User: How does this 67-residue minibinder sit on its target, small ribosomal subunit protein bS20 from Alphaproteobacteria?

Target: MANHKSAKKRSRQALKRNQVNRSLMSKIRKNINDFKQQILSKQTTEIHKSFAKINSSLARAAKKGLIKKEYVSRKLSSLSEQINKI

Starting design: NAAERLMRATDRLLRLFERAEEELPGDPEAQDRIFRKIAKALDEMTDIIEEAEREQERRRRRRRGHQ

Folding the sequences together gives this model.
Amino acid sequence: MANHKSAKKRSRQALKRNQVNRSLMSKIRKNINDFKQQILSKQTTEIHKSFAKINSSLARAAKKGLIKKEYVSRKLSSLSEQINKI
Amino acid sequence: NAAERLMRATDRLLRLFERAEEELPGDPEAQDRIFRKIAKALDEMTDIIEEAEREQERRRRRRRGHQ
């Protein structure tokens, strides 16, 4: 009885987690598209800020467990924080 | 030249994220493999940006040095 209810609860949590993971993936993809648009528009002064948004969204995904933290570039995450303060 | 390298790396990242999104409900090993490729592509983009920054810094120093 308890195992049946626990299995159903875990299945709902897995579906909700997949929806959150897809939302995080979409945000990362949007930031990558924005980065591409800035390269196309030759707005090179904004390239560091746009790349920092990619790393920031990856750091958020790592915090939520979507990806391993070892996949996030430590150097760019640090640069992202400095650029965001300016 | 750096802009072309960044454009190609950006396109590769977009395709990798599309594949990762398709694999989310499926095989965790395939997801991990795709995310490892994404991490390598991000490292490549970092190297391209840092190389371009060093080239800009060298050109600025040469201009001042010739004054």
């Amino acid at each position: 009885m308890a195992n049946h209810k626990s299995a159903k609860k875990r299945s709902r949590q897995a579906l909700k987690r997949n929806q959150v993971n897809r939302s995080l993936m979409s945000k990362i993809r949007k930031n990558i598209n924005d980065f591409k648009q800035q390269i196309l528009s030759k707005q090179t002064t904004e390239i560091h800020k746009s790349f920092a948004k990619i790393n920031s969204s990856l750091a958020r995904a790592a915090k939520k467990g979507l990806i391993k933290k070892e996949y996030v570039s430590r150097k760019l995450s640090s640069l992202s924080e400095q650029i965001n303060k300016i | 030249n750096a802009a072309e390298r960044l454009m190609r790396a950006t396109d590769r990242l977009l395709r990798l994220f599309e594949r990762a999104e398709e694999e989310l409900p499926g095989d965790p090993e395939a997801q991990d493999r795709i995310f490892r490729k994404i991490a390598k592509a991000l490292d490549e983009m970092t190297d391209i940006i840092e190389e371009a920054e060093r080239e800009q810094e060298r050109r600025r120093r040469r201009r001042r040095g010739h004054q």

Reply: All structures and outcomes here come from computational prediction, not measurement. The binder lays two helices against the helical target. On its first helix, Leu6 and Met7 cover target Phe35, Lys36, Ile39 and Leu40, while Leu13, Leu14 and Phe17 gather around target Ile32. Binder Asp11 and Glu21 form salt bridges with target Lys36 and Arg29, respectively. The second helix runs from target Tyr71 toward Phe51 and His48.

User: With F17R and L24F, would the binder hold the target more firmly?

Reply: No, less firmly, the prediction says. Binder Phe17 starts among target Met25, Ile28, Ile32 and Leu58, and binder Leu24, in the connecting loop, rests on target Asn21 and Arg22. Arginine plausibly suits that greasy patch poorly, but the mutant has no reliable placement, and either swap could be responsible.

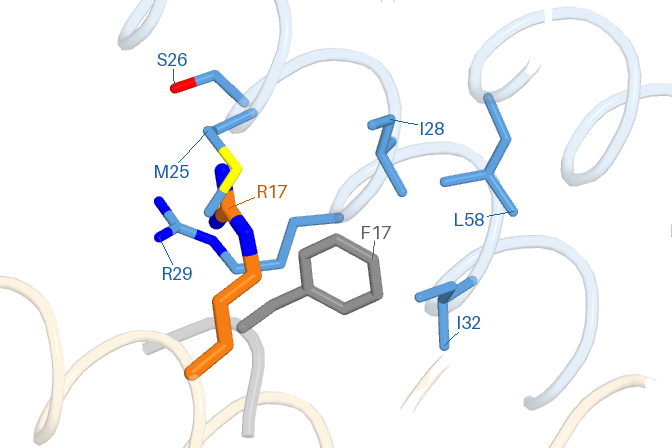
F17R is overlaid on the earlier pose near target Met25, Ile28 and Ile32, with the old side chain gray, the new one orange and target residues blue. Throughout, dashed lines are the polar contacts of just the one model drawn; the discussion ignores those that don't recur across predictions.

User: Before I order F17I with E21P, does the pair hurt binding?

Reply: Yes, predicted binding suffers. Isoleucine keeps binder position 17 hydrophobic, but proline removes the charge that pairs with target Arg29 and may distort the end of the first helix. The new contacts are too uncertain to confirm this.

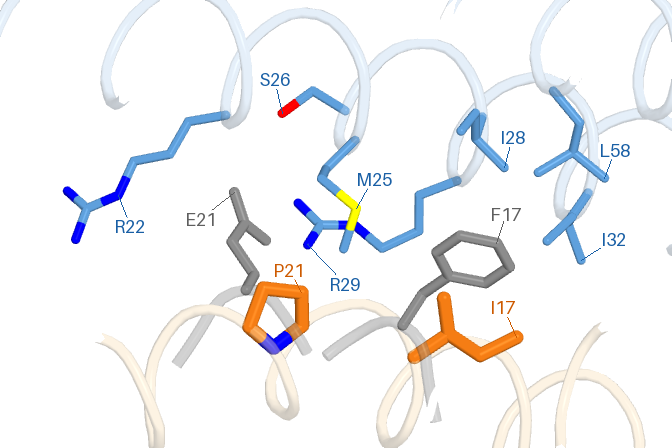
F17I and E21P are overlaid on the earlier pose beside target Met25, Arg29 and Ile32.

User: I'm worried E21Y with L24N might wreck binding. Should I be?

Reply: Yes, binding is predicted to worsen. Tyrosine cannot replace binder Glu21's salt bridge, and asparagine offers target Asn21 and Arg22 less nonpolar surface than leucine. Both explanations are inferences, since the mutant's position is unresolved.

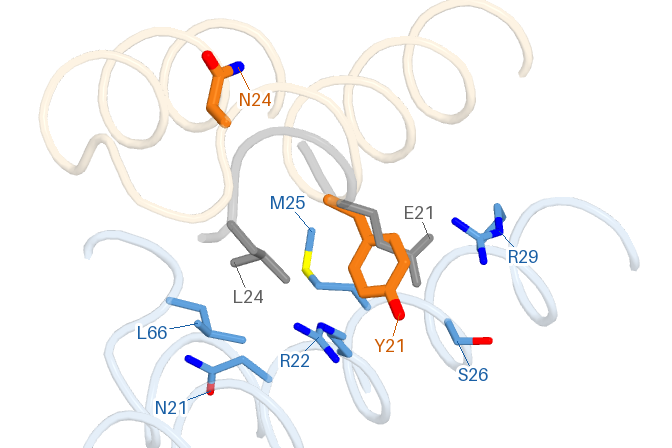
E21Y and L24N appear with target Asn21, Arg22 and Arg29.

User: What is the expected affinity change for A3L with D32P?

Reply: A predicted decrease. Binder Ala3 only grazes target Ile39, whereas binder Asp32 forms a salt bridge with target Lys68 and a hydrogen bond to Tyr71. Proline can do neither and may disturb the second helix, making it the likelier culprit, though no dependable structure shows it.

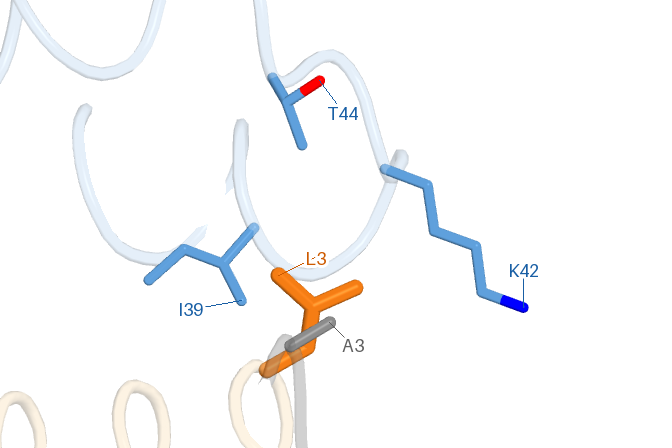
A3L is shown near target Ile39, Lys42 and Thr44.

User: Would F17G with P25L be worth keeping?

Reply: No, modelled binding declines, with no clear docking. Glycine strips away binder Phe17's hydrophobic contacts and tends to loosen helices. Binder Pro25 hardly reaches target Arg22, but replacing it could alter the loop's shape.

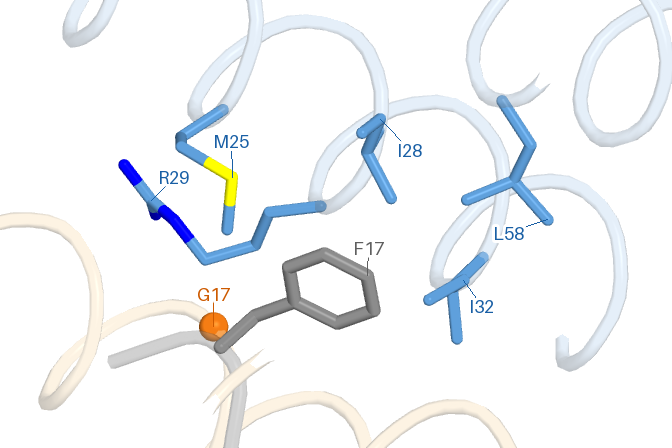
F17G is shown with target Met25, Ile28, Ile32 and Leu58.

User: Would E21A with L24F give a firmer hold?

Reply: No, a weaker one is predicted. Alanine gives up the bridge to target Arg29, and phenylalanine adds bulk to the loop facing target Asn21 and Arg22. The placement is uncertain, and both L24F mutants so far carry another swap, so its own effect is unknown.

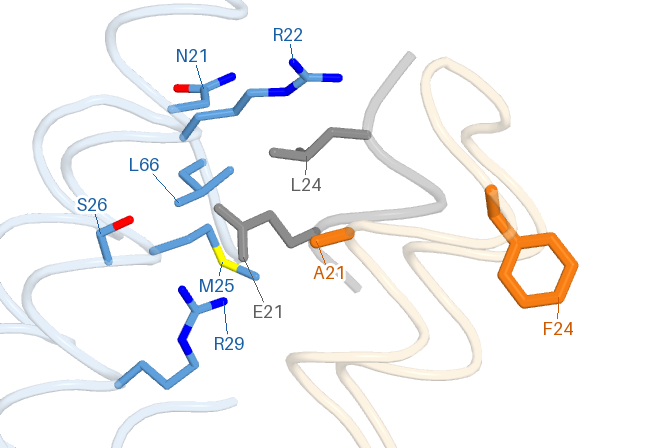
L24F and E21A are overlaid on the earlier pose near target Asn21, Arg22 and Arg29.

User: Before L6I with E21Y goes on the order sheet, does it hurt binding?

Reply: Yes, computed binding suffers. Binder Leu6 leans on target Phe35, and isoleucine, branching nearer the backbone, may fit differently. Tyrosine again removes the charge facing target Arg29. Neither new side chain can be located with confidence.

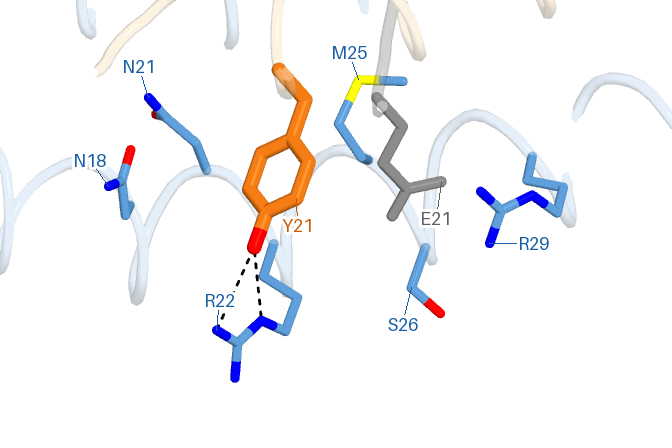
E21Y appears with target Arg22, Met25 and Arg29.

User: Should I worry about E18Q with E21V?

Reply: Yes, binding is expected to worsen. Binder Glu18 just brushes target Arg29, while binder Glu21 pairs with it. Removing both negative charges may reduce attraction to that arginine, although the resulting arrangement is unclear.

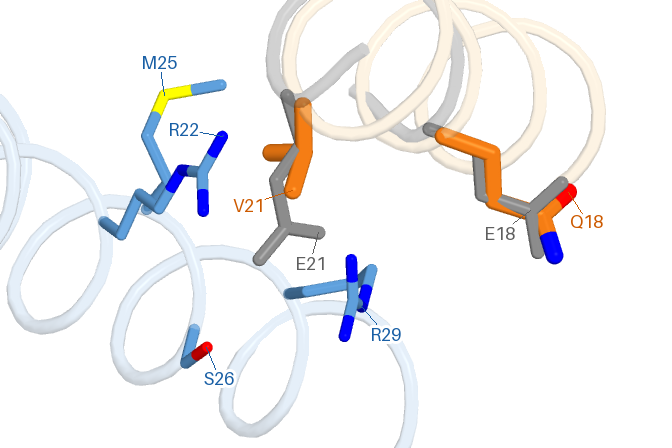
E21V and E18Q are overlaid on the earlier pose beside target Arg22, Met25 and Arg29.

User: What affinity change is expected from M7A with F35Y?

Reply: A computed decrease. Binder Met7 reaches target Lys36, Ile39 and Leu40, and binder Phe35 lies against target Met25, Ile67 and Tyr71. Alanine shortens one side chain, while tyrosine adds a hydroxyl that may be costly to bury. Without a trustworthy pose, the contacts cannot say which matters.

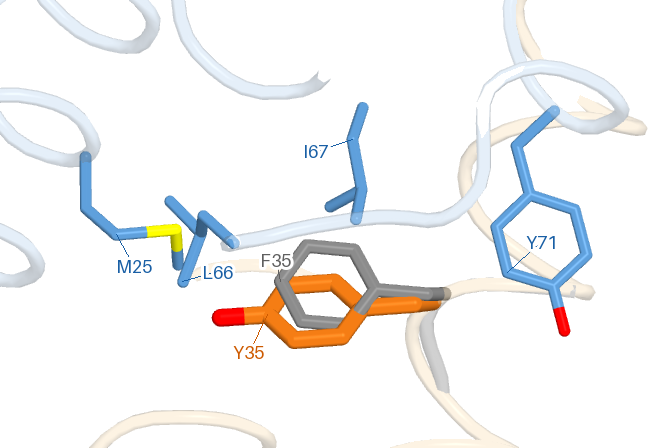
F35Y is overlaid on the earlier pose among target Met25, Leu66, Ile67 and Tyr71.

User: If L14Q and L24Q were adopted, would they be worth keeping?

Reply: No, predicted binding declines. Binder Leu14 touches target Ile32, and binder Leu24 meets target Asn21 and Arg22. Glutamine makes both positions polar, perhaps weakening their packing, but the mutant finds no convincing seat.

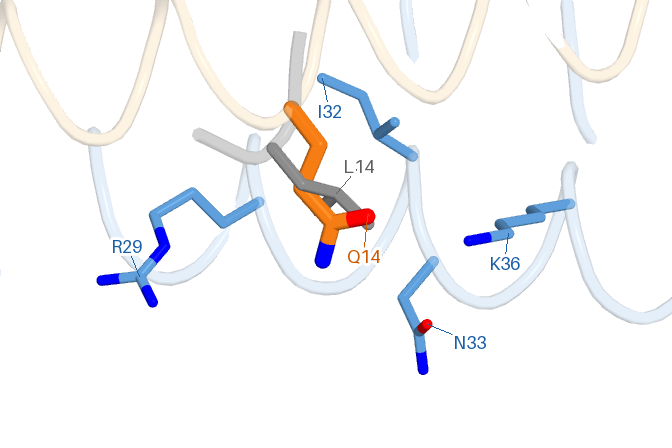
L14Q is shown with target Arg29, Ile32, Asn33 and Lys36.

User: Would the binder grip more firmly with A39M and M45S?

Reply: No, less firmly in the prediction. On the second helix, Ala39 sits against target Tyr71, and binder Met45 contacts target Phe35 and Phe51. Methionine might crowd the first site while serine underfills the second, though their contacts remain undetermined.

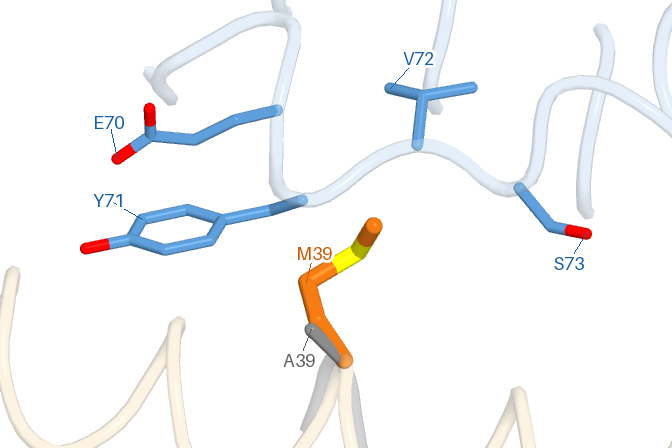
A39M is overlaid on the earlier pose near target Glu70, Tyr71 and Val72.

User: Before I order E21S with I49A, does that hurt binding?

Reply: Yes, modelled binding suffers, again without a settled pose. Serine forfeits the salt bridge to target Arg29, and alanine trims the side chain touching target Phe51. Every mutant replacing binder Glu21 fares worse, suggesting its charge matters, though it never changes alone. The starting design remains the running best.

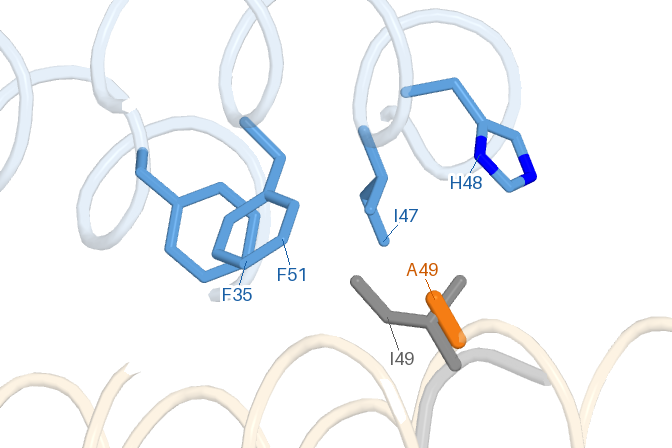
I49A is overlaid on the earlier pose beside target Phe35, His48 and Phe51.

User: I'm worried D11S with E53N might wreck binding. Should I be?

Reply: No, binding is predicted to improve greatly, and this mutant becomes the running best. Binder Ser11 hydrogen-bonds to target Lys36 in place of the salt bridge. Where binder Glu53 meets target His48, Asn53 instead hydrogen-bonds to the side chain and backbone of target Gln82 and rests against Lys85. Its amide suits that role because it can both donate and accept hydrogen bonds.

Binder Leu42 also leaves target Phe51 and Leu58 for Lys75, and binder Ala39 loses target Tyr71. Binder Leu14 gains target Arg29, and binder Glu21 gains target Met25. This suggests the second helix settles onto a different strip of the target, though neither swap can be credited alone.

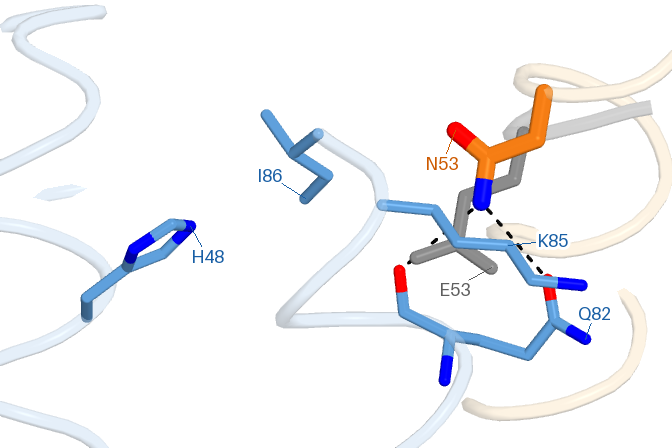
E53N appears with target His48, Gln82, Lys85 and Ile86.

User: What is the expected affinity change on adding F17Y and A39W?

Reply: A large predicted decrease. In the running best, binder Phe17 nestles among target Met25, Ile28, Arg29, Ile32 and Leu58, and binder Ala39 lies against target Lys75. A buried hydroxyl or a bulky tryptophan could disrupt that fit, but no credible pose distinguishes these possibilities.

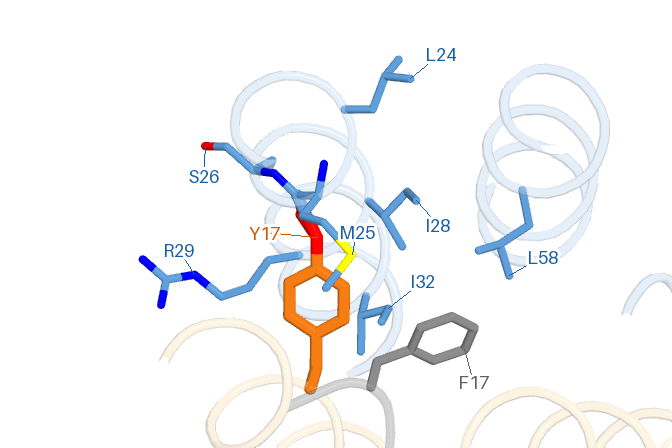
F17Y is shown among target Met25, Ile28, Arg29, Ile32 and Leu58.

User: Would F17V with D43E be worth keeping?

Reply: Not especially; predicted binding barely changes, so the running best stands. Binder Val17 loses target Leu58 but keeps the ring's other neighbours. Binder Glu43 still touches target Lys75, without Asp43's salt bridge. New contacts from binder Glu21 to target Ser26 and binder Ala39 to target Tyr71 may compensate. In this setting, position 17 apparently does not need an aromatic ring.

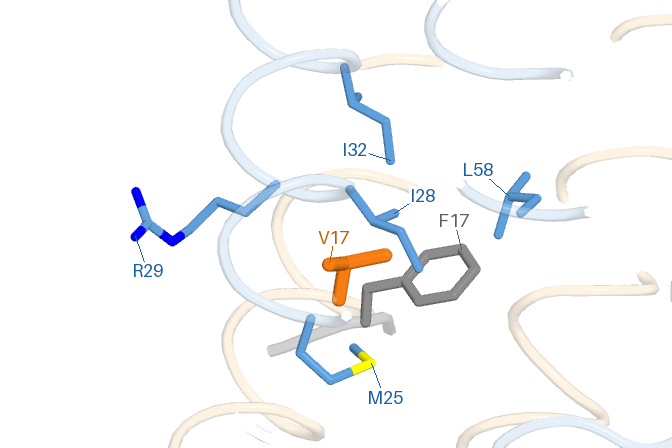
F17V appears with target Met25, Ile28, Arg29, Ile32 and Leu58.

User: With M7A and E50R, would the binder hold on more firmly?

Reply: Yes, more firmly by the prediction, and both swaps join the running best. Binder Ala7 keeps target Lys36 and Leu40 but loses Ile39. Binder Arg50 lies against target Gln82 just as Glu50 does, and binder Met45 gains target Phe35. These contacts do not clearly explain the gain. M7A also appears in the weaker mutant with F35Y, so its partner swap or the surrounding design probably matters.

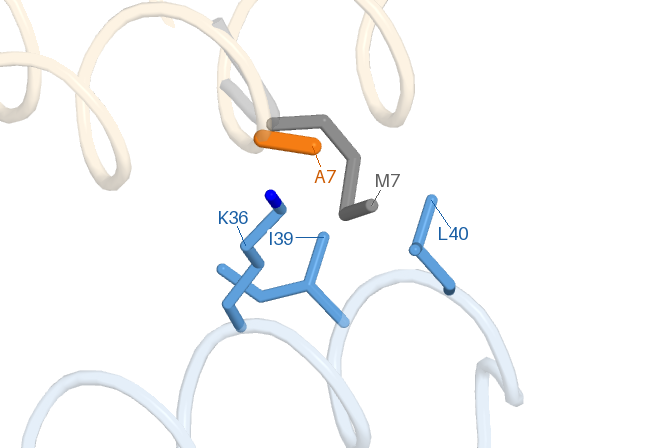
M7A is shown beside target Lys36, Ile39 and Leu40.

User: Which design is best overall?

Reply: The one carrying M7A, D11S, E50R and E53N, which is predicted to bind far better than the start and has a confidently modelled interface.

Final design: NAAERLARATSRLLRLFERAEEELPGDPEAQDRIFRKIAKALDEMTDIIREANREQERRRRRRRGHQ

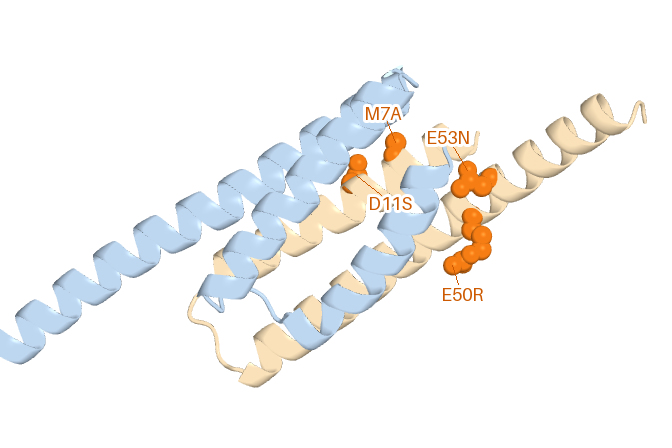
The whole final complex shows the target in pale blue and the binder in pale orange, with the side chains changed by M7A, D11S, E50R and E53N as orange spheres.

User: What does this target want from a binder?

Reply: The predictions favor two helices with hydrophobic faces and polar contacts at their edges. On the binder's first helix, that means nonpolar side chains at 13, 14 and 17 around target Ile32, and glutamate at 21 facing target Arg29. Small residues at binder 7 and 11 are accommodated beside target Lys36.

On the second helix, binder Asp32 and Phe35 engage target Tyr71. Hydrophobic binder Leu42, Met45 and Ile49 follow target Leu76, Leu79 and Ile83, and binder Asn53 offers an amide to target Gln82, with binder Arg50 alongside.

The predictions disfavor mutants with proline in the binder's helices, arginine, glycine or tyrosine at 17, bulk at 39, or replacements for binder Glu21 or Leu24. Because every swap comes paired with another, each preference is an inference.